The target is a DUF3081 family protein from Oceanospirillaceae, possibly a single domain of it.

Target sequence: MNAKVYSLLKLFEIITRHGQPTSEGKALQGITVSSDADGYQLEFRSNGVRISIGFHNTYLETGESKQALSQFFKKADRLLKSYEQQRVVG

Starting nanobody, numbered sequentially like the target: QVQLVEYGGGSVQAGGYLRLSCVASGSIISIYAMGWYRQAPGKERELVASISRRGRTYYADSVKGRFTISRDNAKNTVYLQMNSLKPEDTAVYYCAAFSLERPPSFYWGQGTQVTVSS

Co-folded model of the target and the binder:
């Protein structure tokens, strides 16, 4: 499994567990996650960024700019580390 | 963790047919979207057909009308019926499973070779 995809699947779980309900799914620190009823795809949405993982597109990223994508992944990495750091300390 | 094993690959002449099976173990496939991908030499792996947890199907344009995917949850098995085979269908065919359960995961079989000669 691609390391980037693996990390995003972990982030999906973090946001579904710790995020707040929204009309489209669960949101945590400006990242919203959702999934389809058929179980084919999951999706991340954040300011100008959309990432989809699943059967129809094993991985598809769309960003309004390289900077938007870079900012998204920096935030994703910080969230992943934060929850791993908290678990280790706790 | 689900393990997937493909059966039914082989060699056939153009116009022929094959039926692939994907037998799962270690988990019940009813909770997975299931599908078949294929990869020809020098090409990227591509989705051929999928079937959702609810039985909804999808087919790549190149196989519509010729291939049929089905699932038998009681036998923990997914099938791909391949009719009117063409040399362009030559590839390694992989069974895949995707779960949205915690954590979301992809699972892949080892693949089975399909060769269609003219």
């Amino acid at each position: 499994m691609n390391a980037k995809v693996y990390s995003l699947l972990k982030l999906f779980e973090i946001i579904t567990r710790h995020g707040q309900p929204t009309s489209e799914g669960k949101a945590l620190q400006g990242i919203t996650v959702s999934s389809d009823a058929d179980g084919y795809q999951l999706e991340f949405r954040s300011n100008g960024v959309r990432i989809s993982i699943g059967f129809h597109n094993t991985y598809l990223e769309t960003g309004e700019s390289k900077q938007a994508l870079s900012q998204f992944f920096k935030k994703a990495d910080r969230l992943l580390k934060s929850y791993e750091q908290q678990r280790v300390v706790g | 963790q689900v393990q997937l094993v493909e059966y039914g690959g082989g060699s056939v002449q153009a116009g022929g047919y094959l039926r692939l099976s994907c037998v799962a173990s270690g988990s019940i496939i009813s909770i997975y979207a299931m599908g078949w991908y294929r990869q020809a030499p020098g090409k990227e792996r591509e989705l051929v057909a999928s079937i959702s947890r609810r039985g909804r199907t999808y087919y790549a344009d190149s196989v519509k009308g010729r291939f049929t995917i089905s699932r038998d949850n009681a036998k923990n098995t997914v099938y791909l019926q391949m009719n009117s085979l063409k040399p362009e269908d030559t590839a390694v065919y992989y069974c895949a499973a995707f779960s949205l359960e915690r954590p979301p995961s992809f699972y892949w079989g080892q693949g089975t070779q399909v060769t269609v000669s003219s």

All the structures described here, and every rise, fall or tie in binding, are computed estimates rather than measurements.

Does the R102L mutant bind the target less well than the starting nanobody? No, it is predicted to bind better. In CDR3, R102 lies against the target's E13 but also brings its positive charge near R17. Leucine removes that likely repulsion and packs along the target's helix at F12, E13, T16 and R17, which probably explains the gain. The binder's R53 also settles against the target's D38 and G39. This mutant becomes the current lead.

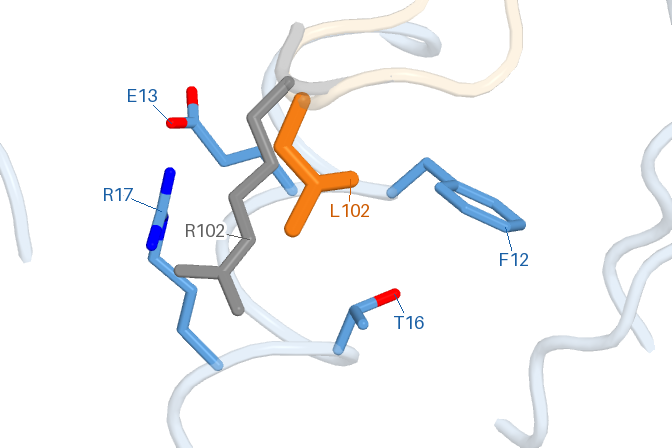
R102L beside the target's F12, E13, T16 and R17, with the old side chain in gray, the new one in orange and target residues in blue. Here and below, any dashes link polar atoms that lie close in one sampled model; only those that persist from model to model count as bonds in the text.

Should R54H be avoided? Yes, predicted binding drops. R54, in CDR2, rests on the target's loop residues A37 and D38 and forms a salt bridge with D38. Histidine, shorter and mostly uncharged, keeps no lasting contact. The binder's S50 and S52 also lose hydrogen bonds to the target, so the change seems to loosen the wider CDR2 grip.

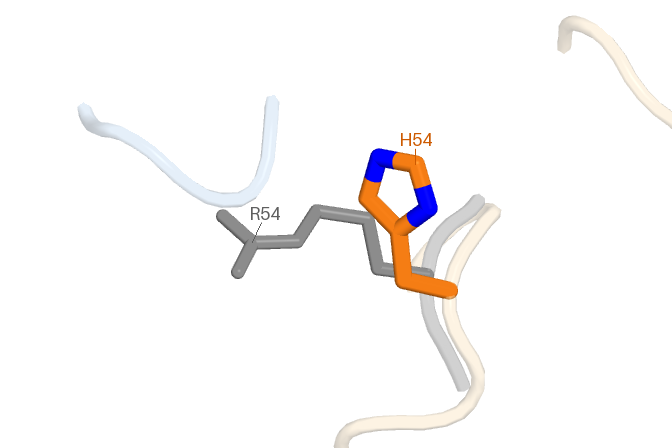
R54H, with the old binder laid onto the new pose and no target residue near enough to draw.

Does R54Q favour or disfavour binding? It disfavours binding in the model. Glutamine is polar but neutral, so it cannot form the salt bridge, and it only grazes the target's A37 and D38. Hydrogen bonds from the binder's S50, S52 and R53 are lost too. Arginine's reach and charge appear better suited to this acidic loop, and R54 stays.

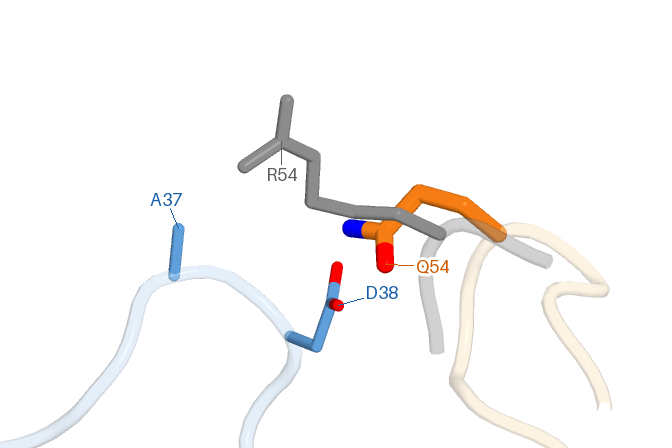
R54Q with the target's A37 and D38.

Is the S50E mutant a weaker binder than the current lead? Yes, it is predicted to be far weaker. S50, in CDR2, hydrogen-bonds to the target's Y40 and H56 and sits against Y40 and F55. The mutant cannot be placed reliably on the target, so its contacts are unknown. A longer, charged side chain plausibly has no room among these rings.

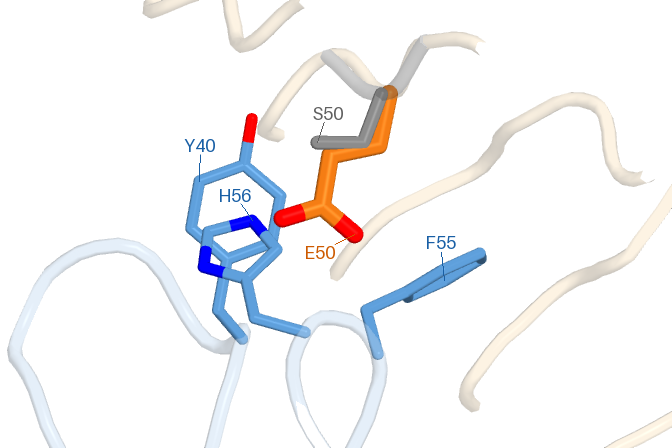
S50E, laid onto the earlier design's pose, with the target's Y40, F55 and H56.

Is F98L a change to avoid? Yes, computed binding falls sharply. The ring of F98, in CDR3, spreads across the target's Y40, Q41, L42, G54 and F55. With leucine, no trustworthy arrangement of the complex emerges. Leucine is also hydrophobic, which suggests that this site needs the size and flat shape of the ring.

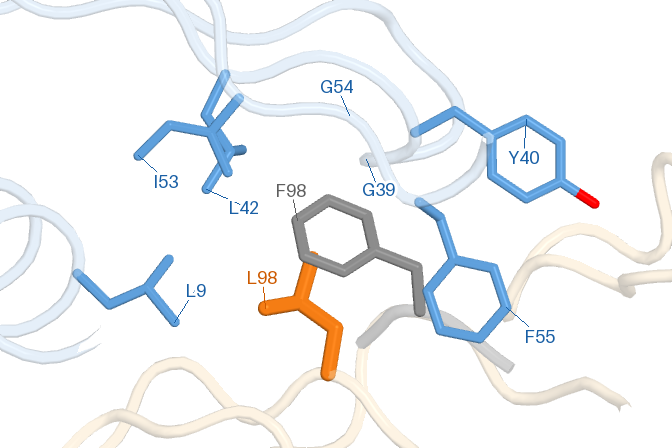
F98L with the target's L9, G39, Y40, L42, I53, G54 and F55.

Does P103A help or hinder binding? It is predicted to hinder it. P103, in CDR3, packs against the target's helix at E13, which alanine scarcely reaches. The binder's P104 picks up E13, but L102 leaves the target's F12, and R53 loses its packing against D38 and G39. Proline restricts the backbone, so it may help hold the loop in shape.

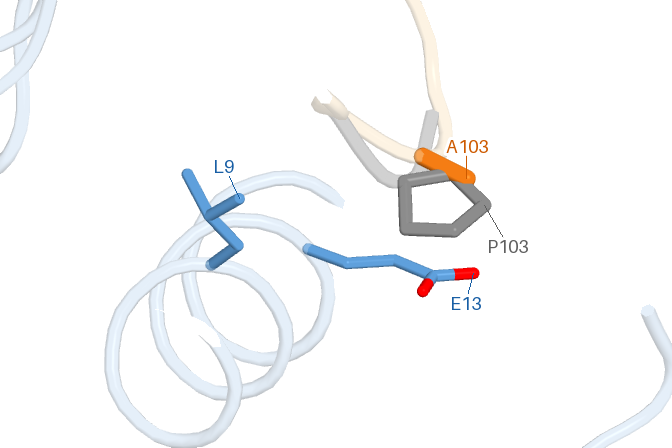
P103A with the target's L9 and E13.

Does the L100V mutant bind less well than the current lead? No, its predicted binding improves. L100, in CDR3, touches the target's S35, G39 and L42. Valine keeps S35 and G39 and trades L42 for Q41. The binder's F98 now reaches the target's I53, although other contacts fade, including that of P103 with E13. The shorter, branched side chain may let CDR3 sit more snugly against the strands. The current lead now carries R102L and L100V.

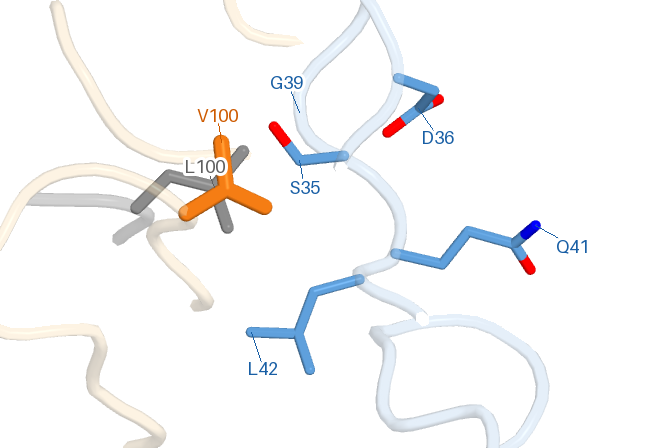
L100V with the target's S35, D36, G39, Q41 and L42.

Should S105G be avoided? No, it boosts computed binding. Serine and glycine at this CDR3 position both merely brush the target's L9, so direct contacts do not explain the gain. Next door, the binder's F106 shifts from the target's F55 to I53, and glycine's backbone freedom may ease that adjustment. S105G joins R102L and L100V in the current lead.

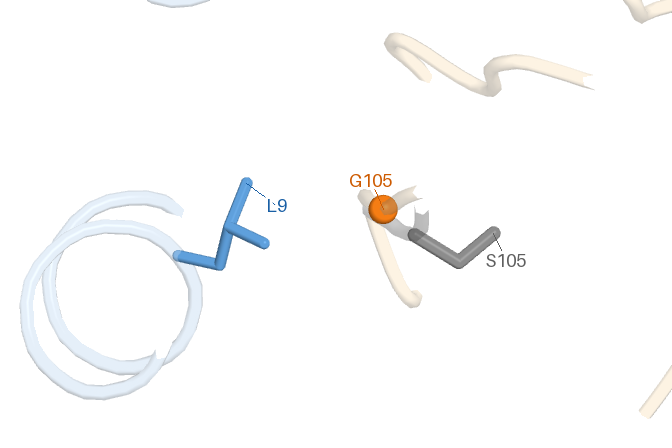
S105G with the target's L9.

Does F98L favour or disfavour binding in this updated lead? It strongly disfavours predicted binding. F98 now covers the target's I53 as well as Y40, Q41, L42, G54 and F55, and the leucine mutant again has no dependable position on the target. The changes elsewhere in CDR3 do not appear to make the ring dispensable.

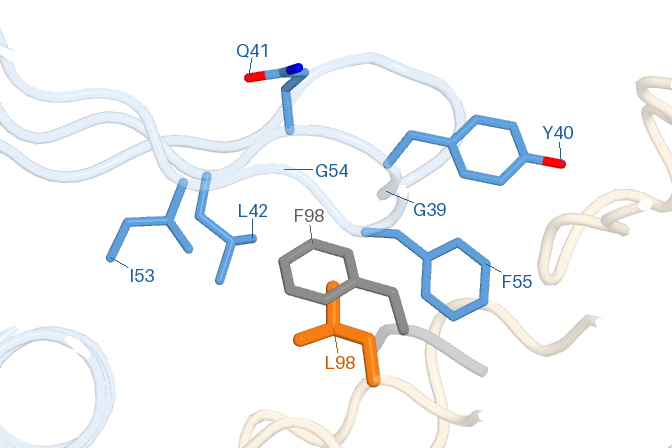
F98L with the target's G39, Y40, Q41, L42, I53, G54 and F55.

Does the F98R mutant bind less well than the current lead? Yes, far less well, according to the prediction. Arginine is large and has a flat end, but it brings a charge to the mostly nonpolar patch around the target's L42, I53 and F55. The model finds no convincing complex, suggesting that bulk alone cannot replace phenylalanine.

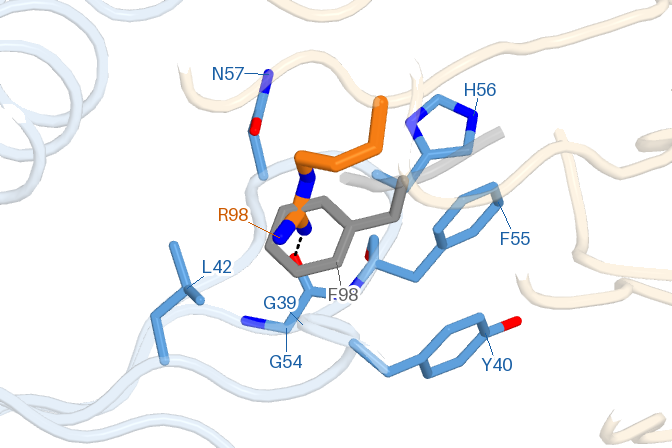
F98R with the target's G39, Y40, L42, G54, F55, H56 and N57.

Is F98M best avoided? Yes, expected binding drops steeply. Methionine keeps the contacts with the target's L42 and F55 but gives up Y40, Q41, I53 and G54. New backbone hydrogen bonds from the binder's S50 and I51 to the target's Y40 do not make up the difference. A flexible hydrophobic chain seems unable to cover this surface as the ring does.

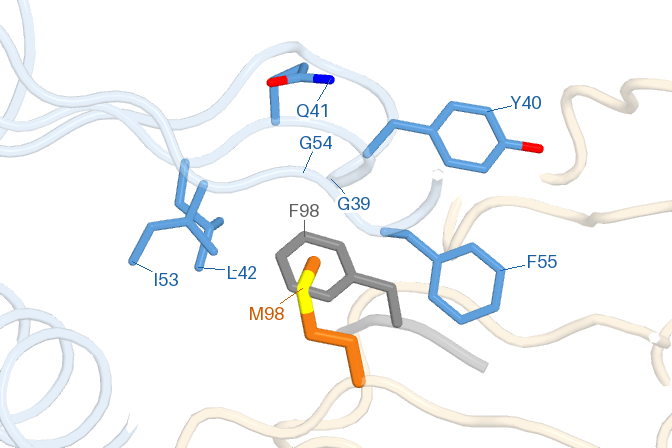
F98M with the target's G39, Y40, Q41, L42, I53, G54 and F55.

Does S50Y work for or against binding? It works heavily against it in the model. Tyrosine still packs against the target's Y40 and F55, but serine's hydrogen bonds to Y40 and H56 disappear, and the binder's framework residue L47 loses touch with H56. Tyrosine has a hydroxyl too, but probably holds it too far from the backbone to serve the same partners.

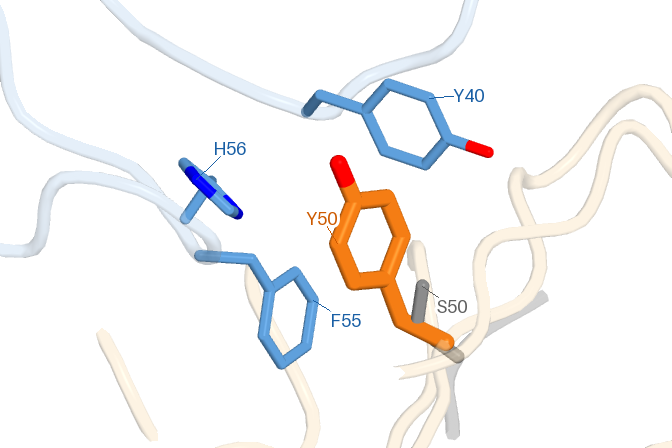
S50Y with the target's Y40, F55 and H56.

Does the S50T mutant bind less well than the current lead? No, it is predicted to bind about as well. Threonine preserves the hydrogen bonds to the target's Y40 and H56 and the packing on Y40 and F55, adding packing on H56. Gains and losses elsewhere seem to cancel. Together with glutamate and tyrosine, this points to a need for a small side chain with a hydroxyl. The current lead keeps serine.

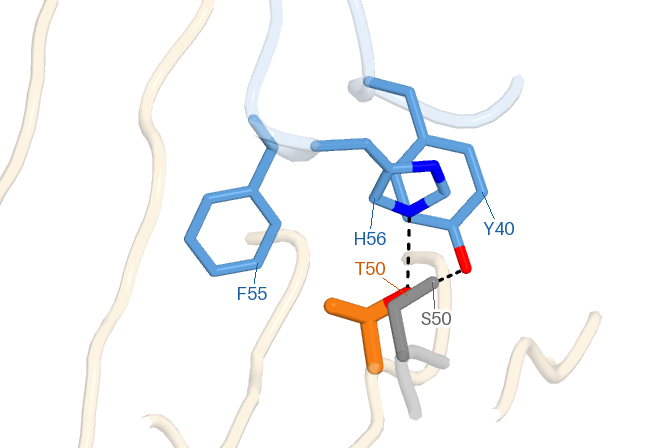
S50T with the target's Y40, F55 and H56.

Should L102Y be avoided? Yes, modelled binding declines. Tyrosine stays against the target's E13 and R17 and even hydrogen-bonds to R17, but it loses leucine's contacts with F12 and T16. An exposed hydrogen bond competes with water, so it may be worth less than a close nonpolar fit along the helix.

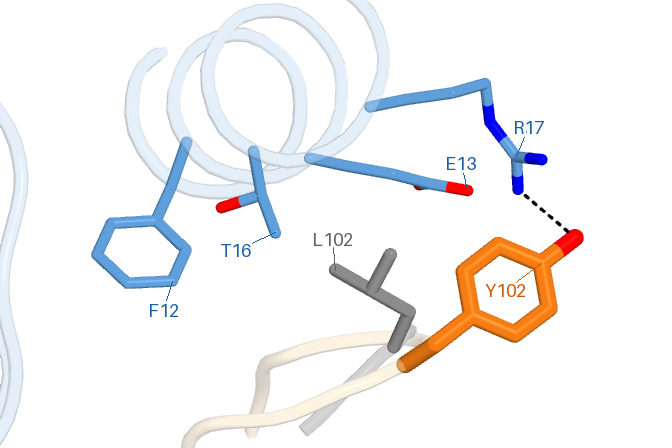
L102Y with the target's F12, E13, T16 and R17.

Does A97V favour or disfavour binding? It disfavours predicted binding, by a wide margin. At the base of CDR3, alanine and valine alike hardly touch the target's F55. The binder's L102 loses the target's F12, but that also happens with the neutral S50T, so the contacts do not account for the drop. Valine's extra bulk might disturb the loop beside F98.

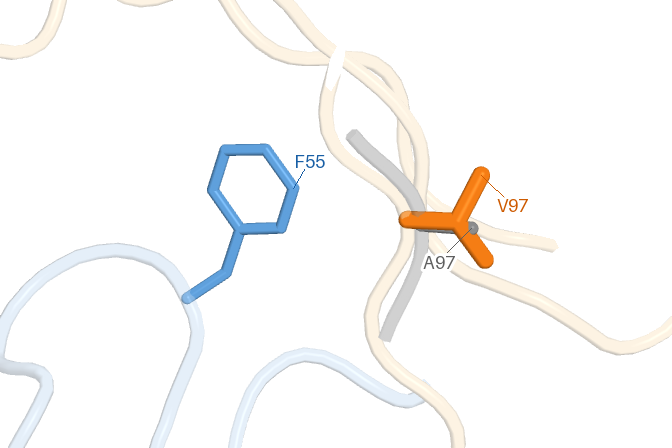
A97V with the target's F55.

Is the F106V mutant a weaker binder than the current lead? Yes, much weaker in the prediction. F106, in CDR3, lies over the target's I53, G54 and T58, and with valine the nanobody cannot be positioned with confidence. Glycine has no side chain, so the target's G54 offers a flat surface that a ring can cover and valine is probably too short to reach.

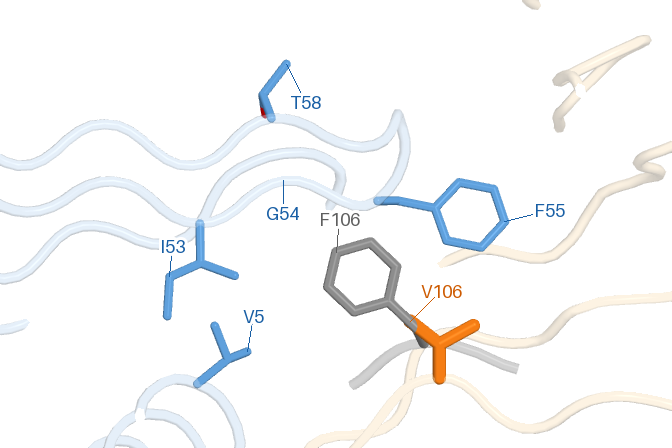
F106V with the target's V5, I53, G54, F55 and T58.

Is V100E a change to avoid? Yes, computed binding falls a long way. Glutamate hydrogen-bonds to the target's S35 and touches F12, but abandons valine's contacts with G39 and Q41. The binder's L102 and F106 also lose the target's F12 and I53, respectively. A negative charge is likely costly here, partly shielded from water and close to the target's acidic loop.

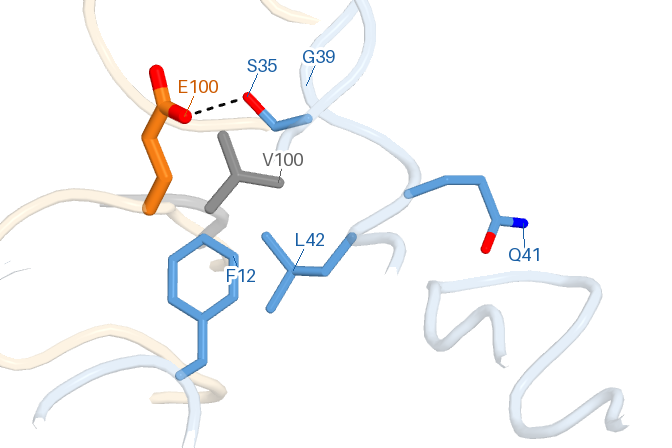
V100E with the target's F12, S35, G39, Q41 and L42.

Does R54H favour or disfavour binding now that CDR3 carries L100V and S105G? It still disfavours predicted binding. In this lead, R54 packs against the target's A37 and D38 without a salt bridge. Histidine swaps that packing for a hydrogen bond to the A37 backbone, while the binder's R53 loses its bond to the target's D36 and R56 stops packing on D38. Arginine's advantage therefore seems to go beyond the salt bridge, perhaps to supporting its CDR2 neighbours.

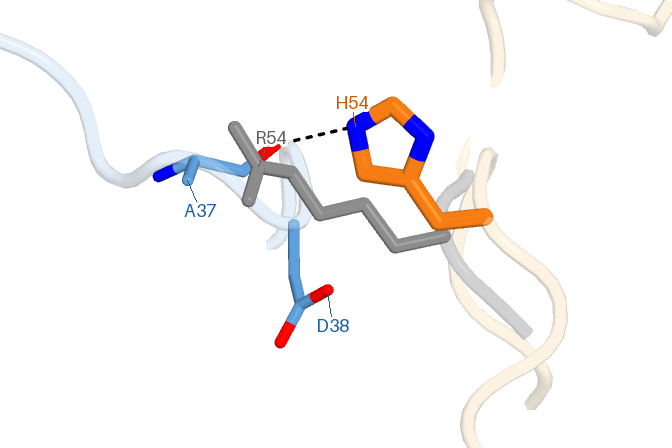
R54H with the target's A37 and D38.

The best design overall combines L100V, R102L and S105G. It is predicted to bind far better than the starting nanobody, and its interface is modelled with confidence.

Final sequence: QVQLVEYGGGSVQAGGYLRLSCVASGSIISIYAMGWYRQAPGKERELVASISRRGRTYYADSVKGRFTISRDNAKNTVYLQMNSLKPEDTAVYYCAAFSVELPPGFYWGQGTQVTVSS

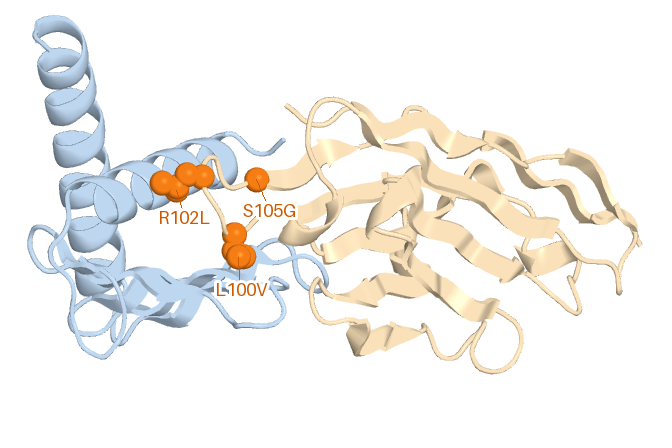
The whole final complex, with the target in pale blue, the binder in pale orange and the side chains that differ from the start as orange spheres.

Against this target, the predictions favour a binder whose CDR3 rings, F98 and F106, cover the surface around the target's L42, I53, G54 and F55. Every replacement tried for either phenylalanine is very costly. Beside them, the model prefers compact, nonpolar valine at binder position 100, and leucine at 102 against the target's helix from F12 to R17. Alanine at 97, proline at 103 and glycine at 105 are also favoured, probably for the loop shape they allow.

In CDR2, the predictions favour serine or threonine at 50, hydrogen-bonding to the target's Y40 and H56, and arginine at 54, facing A37 and D38. The binder's S52, R53 and R56 also hold that acidic loop, and its framework residues Y37 and L47 meet the target's F55, though none of these is tested by a change. The predictions argue against charge at binder positions 50, 98, 100 and 102, extra bulk at 50 or 97, shorter side chains at 54, and giving up close packing for a new hydrogen bond.